Reshaping a nanobody against a TrmB-family protein

A tyrosine on one of the target's helices stood out at this site, lying beside an extended strand. The target was a TrmB N-terminal domain-containing transcription regulator from unclassified Absiella, possibly a single domain of it. All structures here were computed, and the outcomes rest on predictions rather than measured affinities.

Target sequence: MAKCRKSAEKVPESDNGLLKSVGNYIKVELTKQQQIIYKRIVEKGEVTTVEVENLLGVKQRRARAILKEMIDKNIITRIGASKNTRYILKETNH

Starting nanobody, numbered sequentially: EVQLVESGGGLVQPGGSLRLSCAASGVTSSDNAMGWFRQAPGKGREFVATHSISGGGGRTNYADSVKGRFTISRDNAGNSVYLQMNSLRAEDTAVYYCLFTLFDPDDSPFVSYYWGQGTQVTVSS

Predicted complex (target, then binder):
Amino acid sequence: MAKCRKSAEKVPESDNGLLKSVGNYIKVELTKQQQIIYKRIVEKGEVTTVEVENLLGVKQRRARAILKEMIDKNIITRIGASKNTRYILKETNH
Amino acid sequence: EVQLVESGGGLVQPGGSLRLSCAASGVTSSDNAMGWFRQAPGKGREFVATHSISGGGGRTNYADSVKGRFTISRDNAGNSVYLQMNSLRAEDTAVYYCLFTLFDPDDSPFVSYYWGQGTQVTVSS
Repeated sequence: MAKCRKSAEKVPESDNGLLKSVGNYIKVELTKQQQIIYKRIVEKGEVTTVEVENLLGVKQRRARAILKEMIDKNIITRIGASKNTRYILKETNH
Repeated sequence: EVQLVESGGGLVQPGGSLRLSCAASGVTSSDNAMGWFRQAPGKGREFVATHSISGGGGRTNYADSVKGRFTISRDNAGNSVYLQMNSLRAEDTAVYYCLFTLFDPDDSPFVSYYWGQGTQVTVSS
């Protein structure tokens, strides 16, 4: 494999809210609760609102608020259209 | 600075196999996860598999669509992750991206993760 592709992808530069994306690297400031959710998403590929409720010991409204903050920080995105809503890591290289 | 180098993609017939590799350089030993996500044309990114190291133990997880067909593994040094893909189907056609992230236990308010450049897997009869 050629070595000239150290950081080859298109990069959005002006992410409003937290940290700028540079190349294939993302760095974001998260609360302790958000870090717990982040770790779950990395380990399982996704998380649901119910899983966040159980993971943090919080009710649905609180779980949704925490997830909304993570969306506003551009670290996760919501997928699914109905009762199967899930949250995954956001792609920033596309 | 972490650098990810992906390889192993290609064109293969249904029922065939490929092995993807992702090598991370610049990594310090700590709690981390490496894994694979994929994106087919016109679709959102889909989780495939992860291998996480936390508390001295390794854990794997797979998307339901690939269980029994794909196997994720790490080399002994923990700096490379592999995805053995068997019994490939047309539906597995996608760009496969390597993910690397560190879990920082030292009260850092930041998390960091890296995506690879992607490697194309095409399963075509």

That tyrosine was Tyr38. The nanobody's CDR3 loop reached it while pairing backbone to backbone with target Ile26, Val28 and Leu30. CDR2 and the framework met the helix around target Lys39 to Lys44. Each trial changed nanobody residues in the incumbent, the best design so far.

Trial 1 made F110Y and V111A in CDR3. Phe110 had lain along target Lys27, Val28 and Glu29, and Val111 against Leu30, Gln35 and Tyr38. Set against the incumbent, the variant was predicted to bind better, and replaced it. Tyr110 kept the same neighbours, while Ala111 gave up Gln35 but retained the backbone bond to Val28. These contacts did not explain the gain.

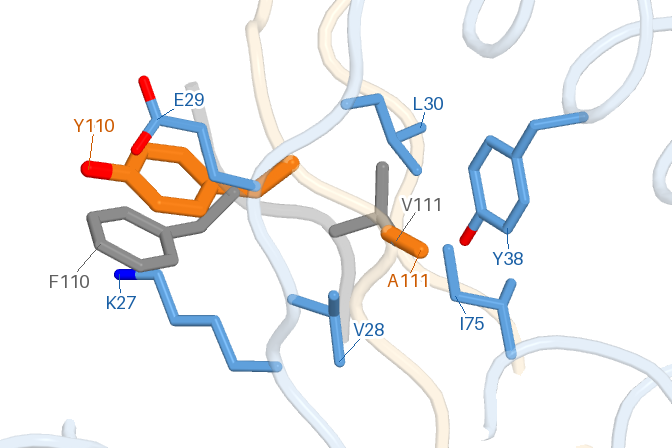
F110Y and V111A near target Lys27, Val28 and Tyr38, with old side chains gray, new ones orange and target residues blue. In every panel, a dashed line is a polar contact in that particular model; a bond that most other predictions lack is treated as absent in the text.

Trial 2 made A111V and S112A. Ala111 had touched target Leu30 and Tyr38, and the backbone of Ser112 had hydrogen-bonded to Tyr38. Predicted affinity was reduced, so the incumbent stayed. Valine regained Gln35, but Ala112 only grazed the target and the nanobody shifted, losing a framework salt bridge to target Glu91. The shift may have mattered more than either side chain.

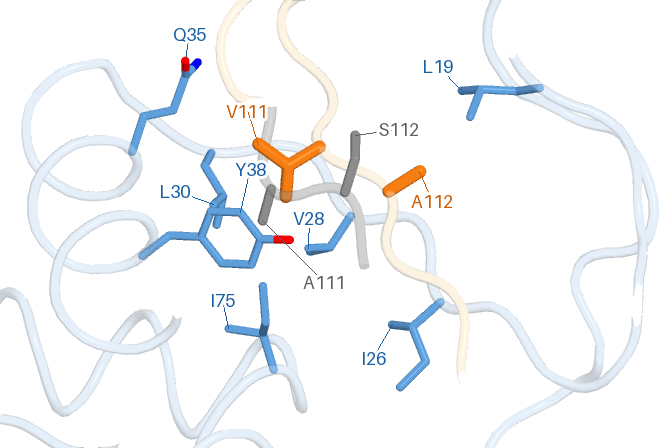
A111V and S112A near target Ile26, Leu30, Gln35 and Tyr38.

Trial 3 combined T28Y, at a CDR1 position without steady contact, with A111P, whose alanine paired with target Val28. The computed verdict was a large loss. No reliable pose emerged. Proline has no backbone amide hydrogen to donate, so it probably disrupted the strand pairing, although T28Y was not tested separately.

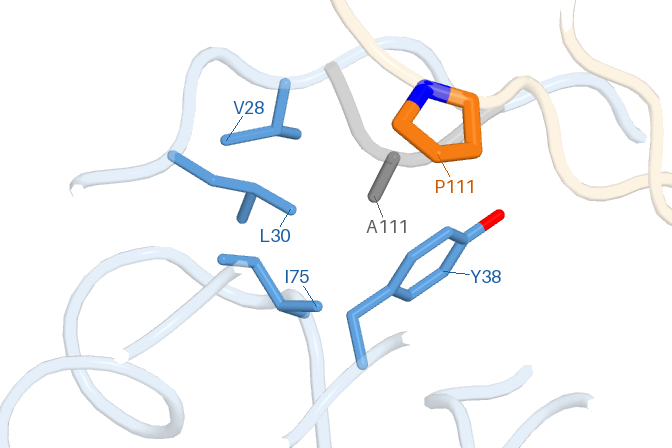
A111P, laid onto the earlier pose, beside target Val28, Leu30 and Tyr38.

Trial 4 made Y110D and Y114W, replacing rings that rested on target Lys27 to Glu29 and on Tyr25, respectively. The pair impaired predicted binding and was dropped. Asp110 formed a salt bridge with Lys27 but left Val28 and Glu29, while Trp114 kept Tyr25 and added Gly23. An exposed charge pair may have been poor compensation for a ring's broad packing.

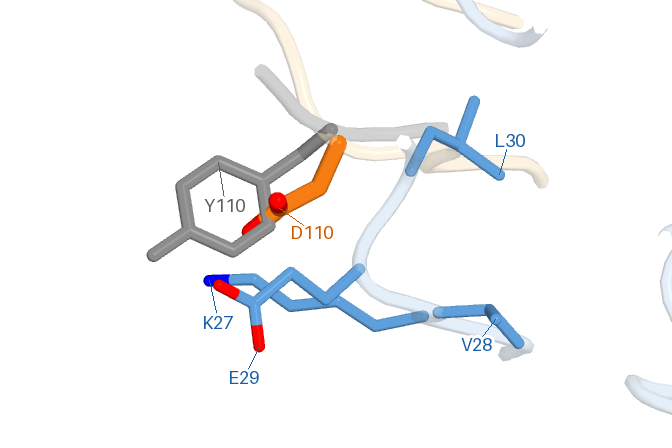
Y110D beside target Lys27, Val28 and Glu29.

Trial 5 made F103P and Y113D in CDR3. Phe103 had leaned on target Lys39, and Tyr113 had paired with Ile26 and packed against it and Leu89. With these changes, affinity was expected to fall sharply. The model could not place the variant with confidence. Charge among hydrophobic residues and a newly constrained loop were both plausible causes.

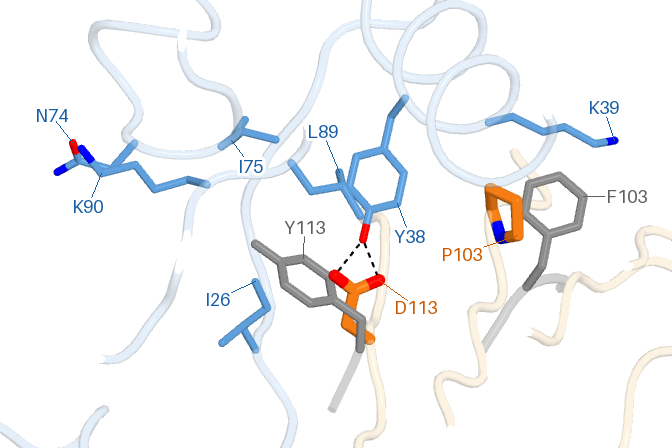
F103P and Y113D near target Ile26, Tyr38, Lys39 and Leu89.

Trial 6 made T101I and L102F. Thr101 had touched target Val42, and the backbone of Leu102 had bonded to Tyr38. Against the incumbent, predicted binding was far inferior. Again there was no dependable pose; perhaps this part of CDR3 lacked room for larger side chains.

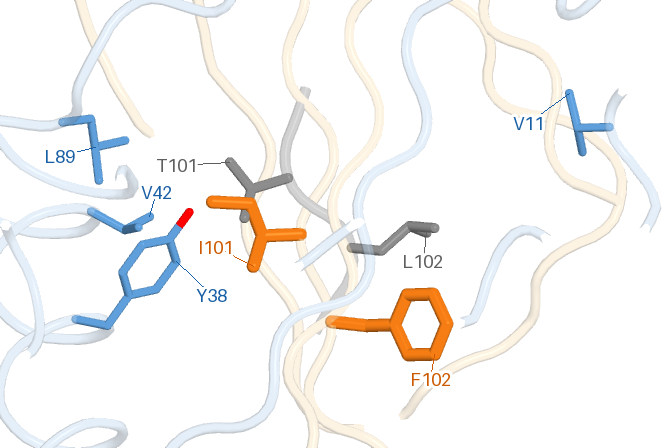
T101I and L102F near target Tyr38, Val42 and Leu89.

Trial 7 made A33I in CDR1, S54I in CDR2 and Y113L. Ala33 had touched target Val42, Ser54 had no steady partner, and Tyr113 had packed on Ile26 and Leu89. Predicted affinity improved, and all three changes entered the incumbent. In a shifted pose, Ile33 covered Val42 and Glu43, Ile54 met Lys39, and Leu113 rested on Tyr38 while still pairing with Ile26. Added hydrophobic packing along the helix probably helped, since even lysine and glutamate offer nonpolar stems.

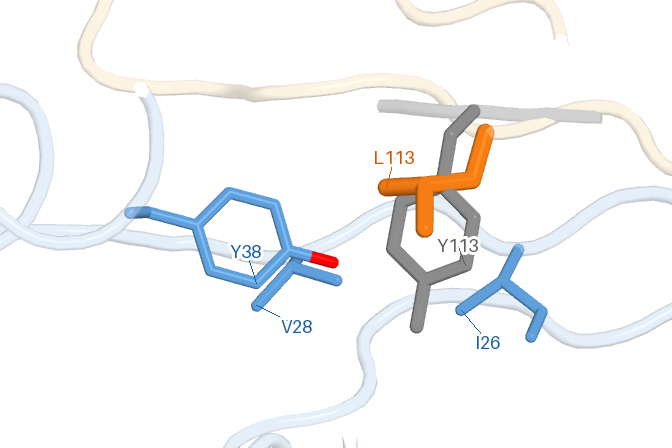
Y113L among target Ile26, Val28 and Tyr38.

Trial 8 made F103L, D107W and S112Y. Phe103 had touched target Tyr38 and Lys39, Asp107 nothing steadily, and Ser112 Tyr25. The computed verdict was neutral, leaving the incumbent in place. The pose moved, Tyr112 spread across Leu19, Tyr25 and Lys27, Leu103 kept only Lys39, and Trp107 found no partner. Gains and losses may have cancelled.

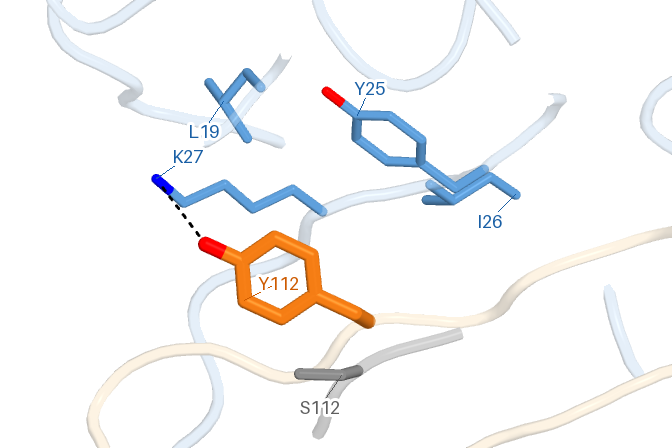
S112Y beside target Leu19, Tyr25 and Lys27.

Trial 9 made I54S, A111V and L113F. Ile54 had packed on target Lys39, and the other two residues on Tyr38. This combination weakened modelled binding and was discarded. Val111 and Phe113 both added contacts, but Ser54 scarcely reached Lys39. Lost helix packing or crowding around Tyr38 could have been responsible.

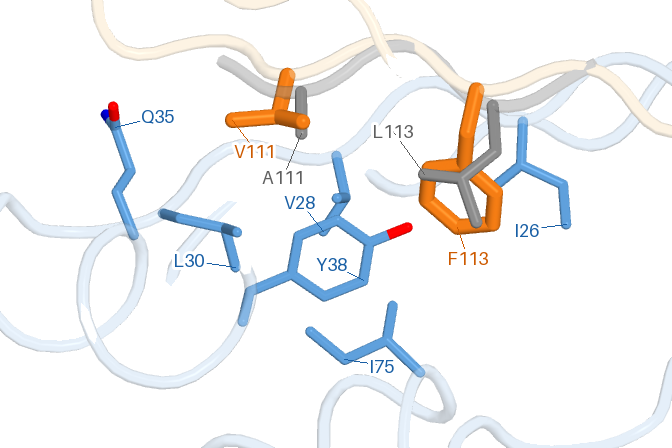
A111V and L113F near target Ile26, Leu30 and Tyr38.

Trial 10 made P109W and L113I. Pro109 had paired with the backbone of target Leu30, and Leu113 had packed on Tyr38. Affinity was expected to decrease, so neither was kept. Both contacts survived and Trp109 added Thr31, leaving no obvious cause. Losing proline's rigidity, or branching nearer the backbone at 113, may have carried a cost.

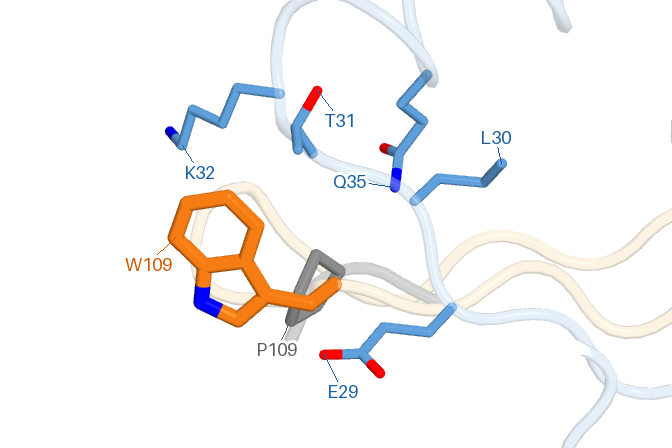
P109W near target Glu29, Leu30 and Thr31.

Trial 11 made F103V, D104S and D107Q. Only Phe103 had steady partners, target Tyr38 and Lys39. Predicted binding was indistinguishable from that of the incumbent, which stayed. Val103 kept Lys39, and the other two remained free. As in trial 8, nanobody Thr101 gained a hydrogen bond to Tyr38, perhaps offsetting the missing ring.

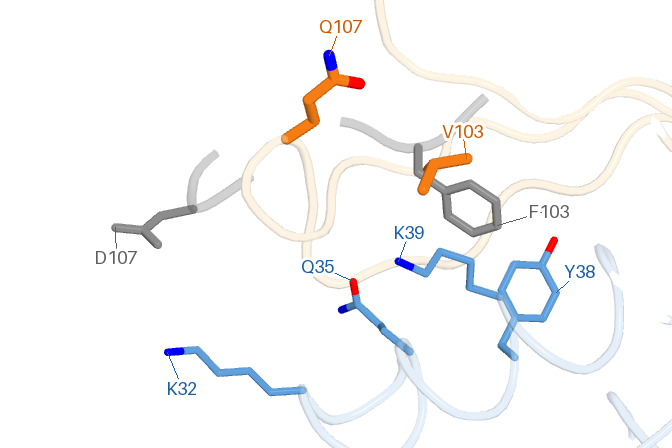
F103V and D107Q near target Gln35, Tyr38 and Lys39.

Trial 12 made D106G and D107P, replacing two CDR3 aspartates that had no steady contact. Predicted affinity improved, and the variant became the incumbent. Neither new residue engaged the target, but the backbone of nanobody Asp104 now bonded to target Gln35, and Leu113 and Trp115 packed on target Leu89. Glycine and proline suit tight turns, so the benefit may have come through loop shape, or through removing neighbouring negative charges.

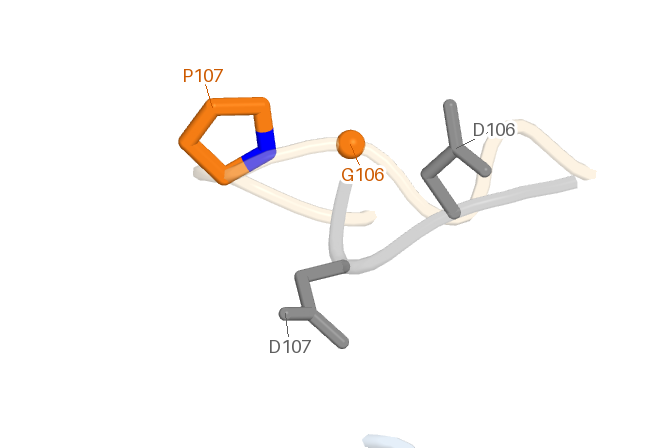
D106G and D107P, with no target residue close enough to be drawn.

Trial 13 made D104E and A111V. The backbone of Asp104 had bonded to target Gln35, and Ala111 had touched Leu30 and Tyr38. The computed verdict was neutral, and the incumbent stood. Glu104 lost its bond while Val111 reached Gln35, apparently an even exchange.

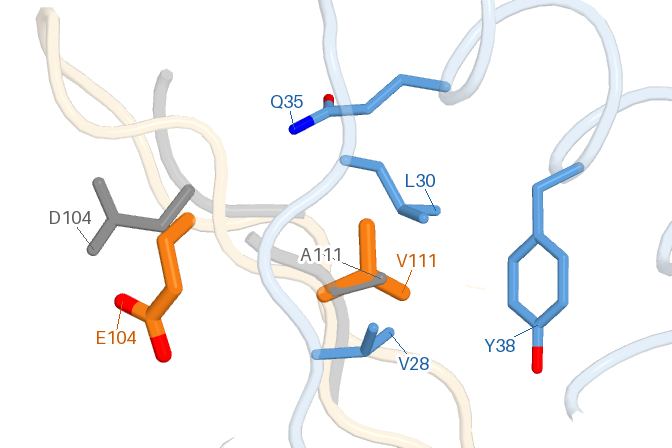
D104E and A111V near target Leu30, Gln35 and Tyr38.

Trial 14 combined A111V, again beside target Leu30 and Tyr38, with G57I and S108I. Gly57 in CDR2 had no steady partner, and Ser108 had brushed target Glu29. The trio did not move predicted binding and was set aside. Ile57 stayed free, Ile108 packed on Glu29, and Val111 added Gln35. Valine thus seemed tolerable at 111, which cautioned against crediting alanine alone for trial 1.

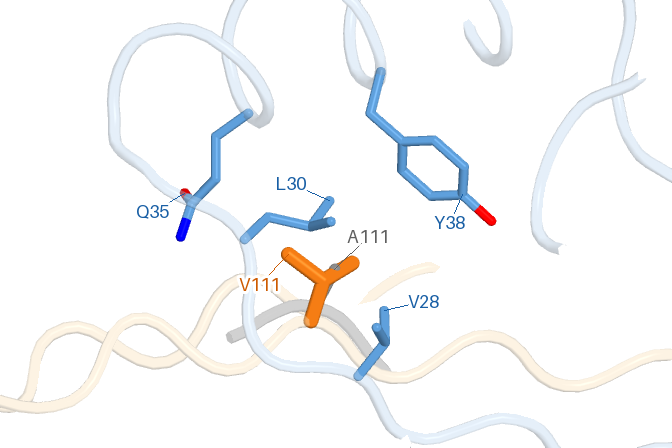
A111V among target Val28, Leu30, Gln35 and Tyr38.

Trial 15 made I33F and L113E. Ile33 had covered target Val42 and Glu43, and Leu113 had packed on Tyr38 and Leu89. Affinity was expected to drop steeply. Glu113 hydrogen-bonded to Tyr38 but left Leu89, and Phe33 added Lys39, while the pose shifted and CDR2 lost hydrogen bonds to Glu43. Burying a carboxylate was probably costly, though the larger ring could also have displaced CDR2.

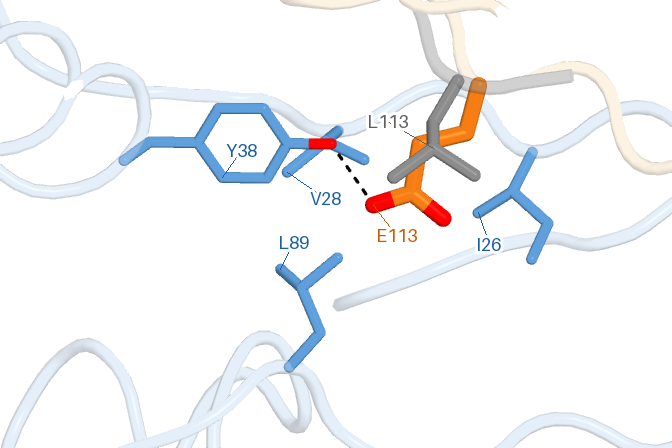
L113E among target Ile26, Val28, Tyr38 and Leu89.

Trial 16 made S108I and S112A, at serines that brushed target Glu29 and rested on Tyr25, respectively. Predicted binding matched that of the incumbent, which was retained. Ile108 gained packing on Glu29, while Ala112 made only glancing contact. The hydroxyl at 112 appeared dispensable in this design.

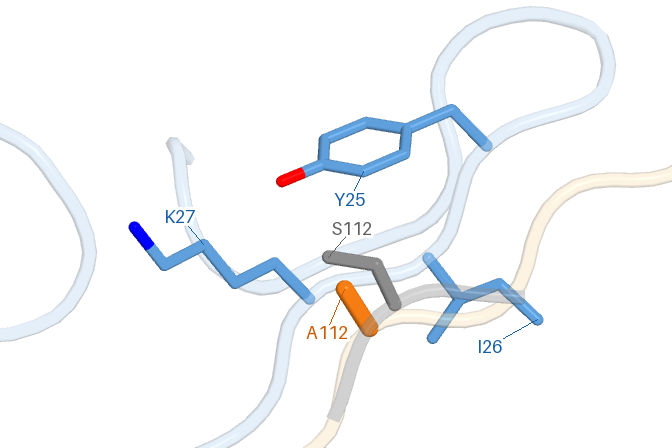
S112A near target Tyr25, Ile26 and Lys27.

Trial 17 made S52G, L113F and Y114D. Ser52 in CDR2 had hydrogen-bonded to target Glu43, Leu113 had touched Tyr38 and Leu89, and Tyr114 had rested on Tyr25. Predicted affinity was greatly reduced. Gly52 lost Glu43, Phe113 traded Leu89 for Val28 and Ile75, and Asp114 offered Tyr25 a small charged group in place of a ring. Both the helix and strand contacts probably suffered.

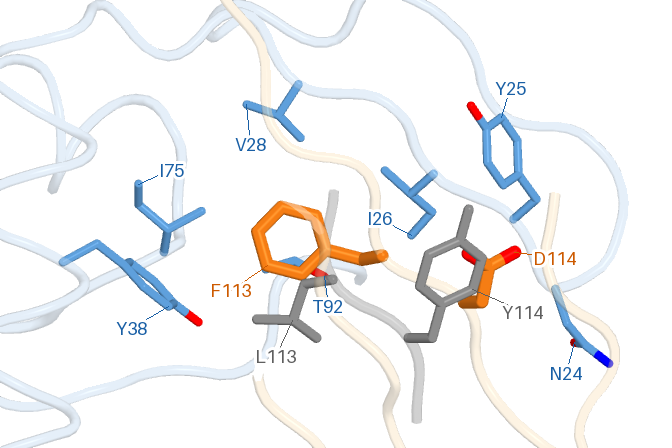
L113F and Y114D near target Tyr25, Val28, Tyr38 and Ile75.

Trial 18 made S108E, S112T and L113Y. The serines had lain by target Glu29 and Tyr25, and the leucine against Tyr38 and Leu89. The computed verdict was a large loss. Glu108 made no steady contact, possibly repelled by Glu29, while Thr112 kept Tyr25. Tyr113 missed Leu89, and nanobody Trp115 lost its backbone bond to target Asn24. Tyrosine had served at 113 earlier, but perhaps no longer fitted the altered pose.

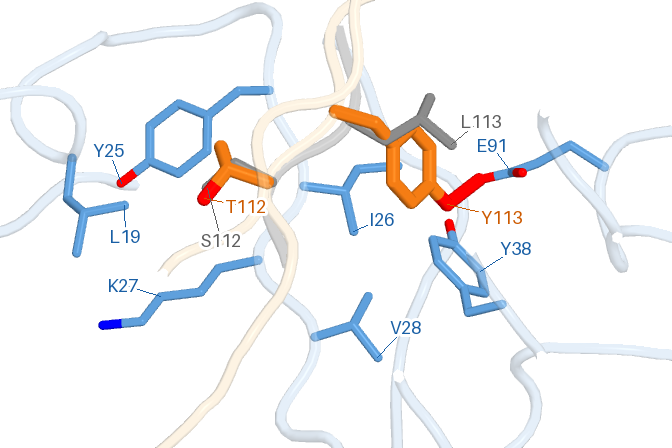
S112T and L113Y near target Tyr25, Ile26 and Tyr38.

The best design overall came from trial 12 and carried A33I, S54I, D106G, D107P, F110Y, V111A and Y113L. Its interface was modelled with confidence, and it was predicted to bind far better than the start.

Final sequence: EVQLVESGGGLVQPGGSLRLSCAASGVTSSDNIMGWFRQAPGKGREFVATHSIIGGGGRTNYADSVKGRFTISRDNAGNSVYLQMNSLRAEDTAVYYCLFTLFDPGPSPYASLYWGQGTQVTVSS

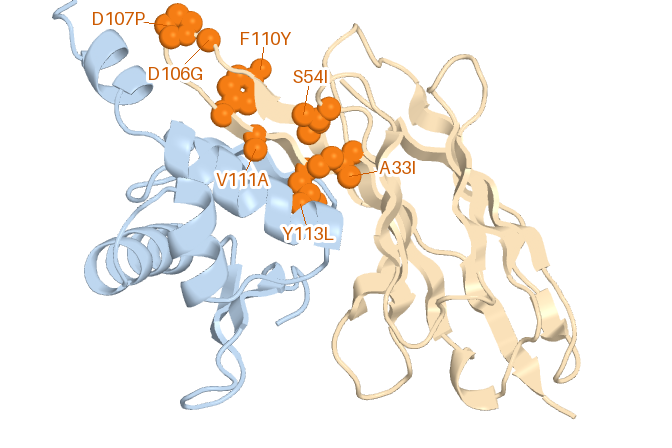
The final complex, with the target pale blue, the nanobody pale orange and side chains that differ from the start as orange spheres.

The predictions favored a binder that paired with the target's strand and covered the adjacent helix. Nanobody positions 109, 111, 113 and 115 supplied backbone bonds to target Leu30, Val28, Ile26 and Asn24. The favored side chains were proline at 109, a ring at 110 over Lys27, alanine or valine at 111, leucine at 113 against Tyr38 and Leu89, and a ring at 114 on Tyr25. Along the helix, the predictions favored isoleucines at 33 and 54 against Val42 and Lys39, with Thr50, Ser52, Arg59 and Asn61 providing polar partners for target Glu43. Glycine and proline suited 106 and 107 without touching the target, while 103 and 112 accepted several sizes.

The predictions argued against proline at 111, acidic residues at 110, 113 or 114, and added bulk at 101 and 102. Every variant that replaced Leu113 also fared worse. Because changes always came in groups, these preferences remained inferences rather than isolated effects.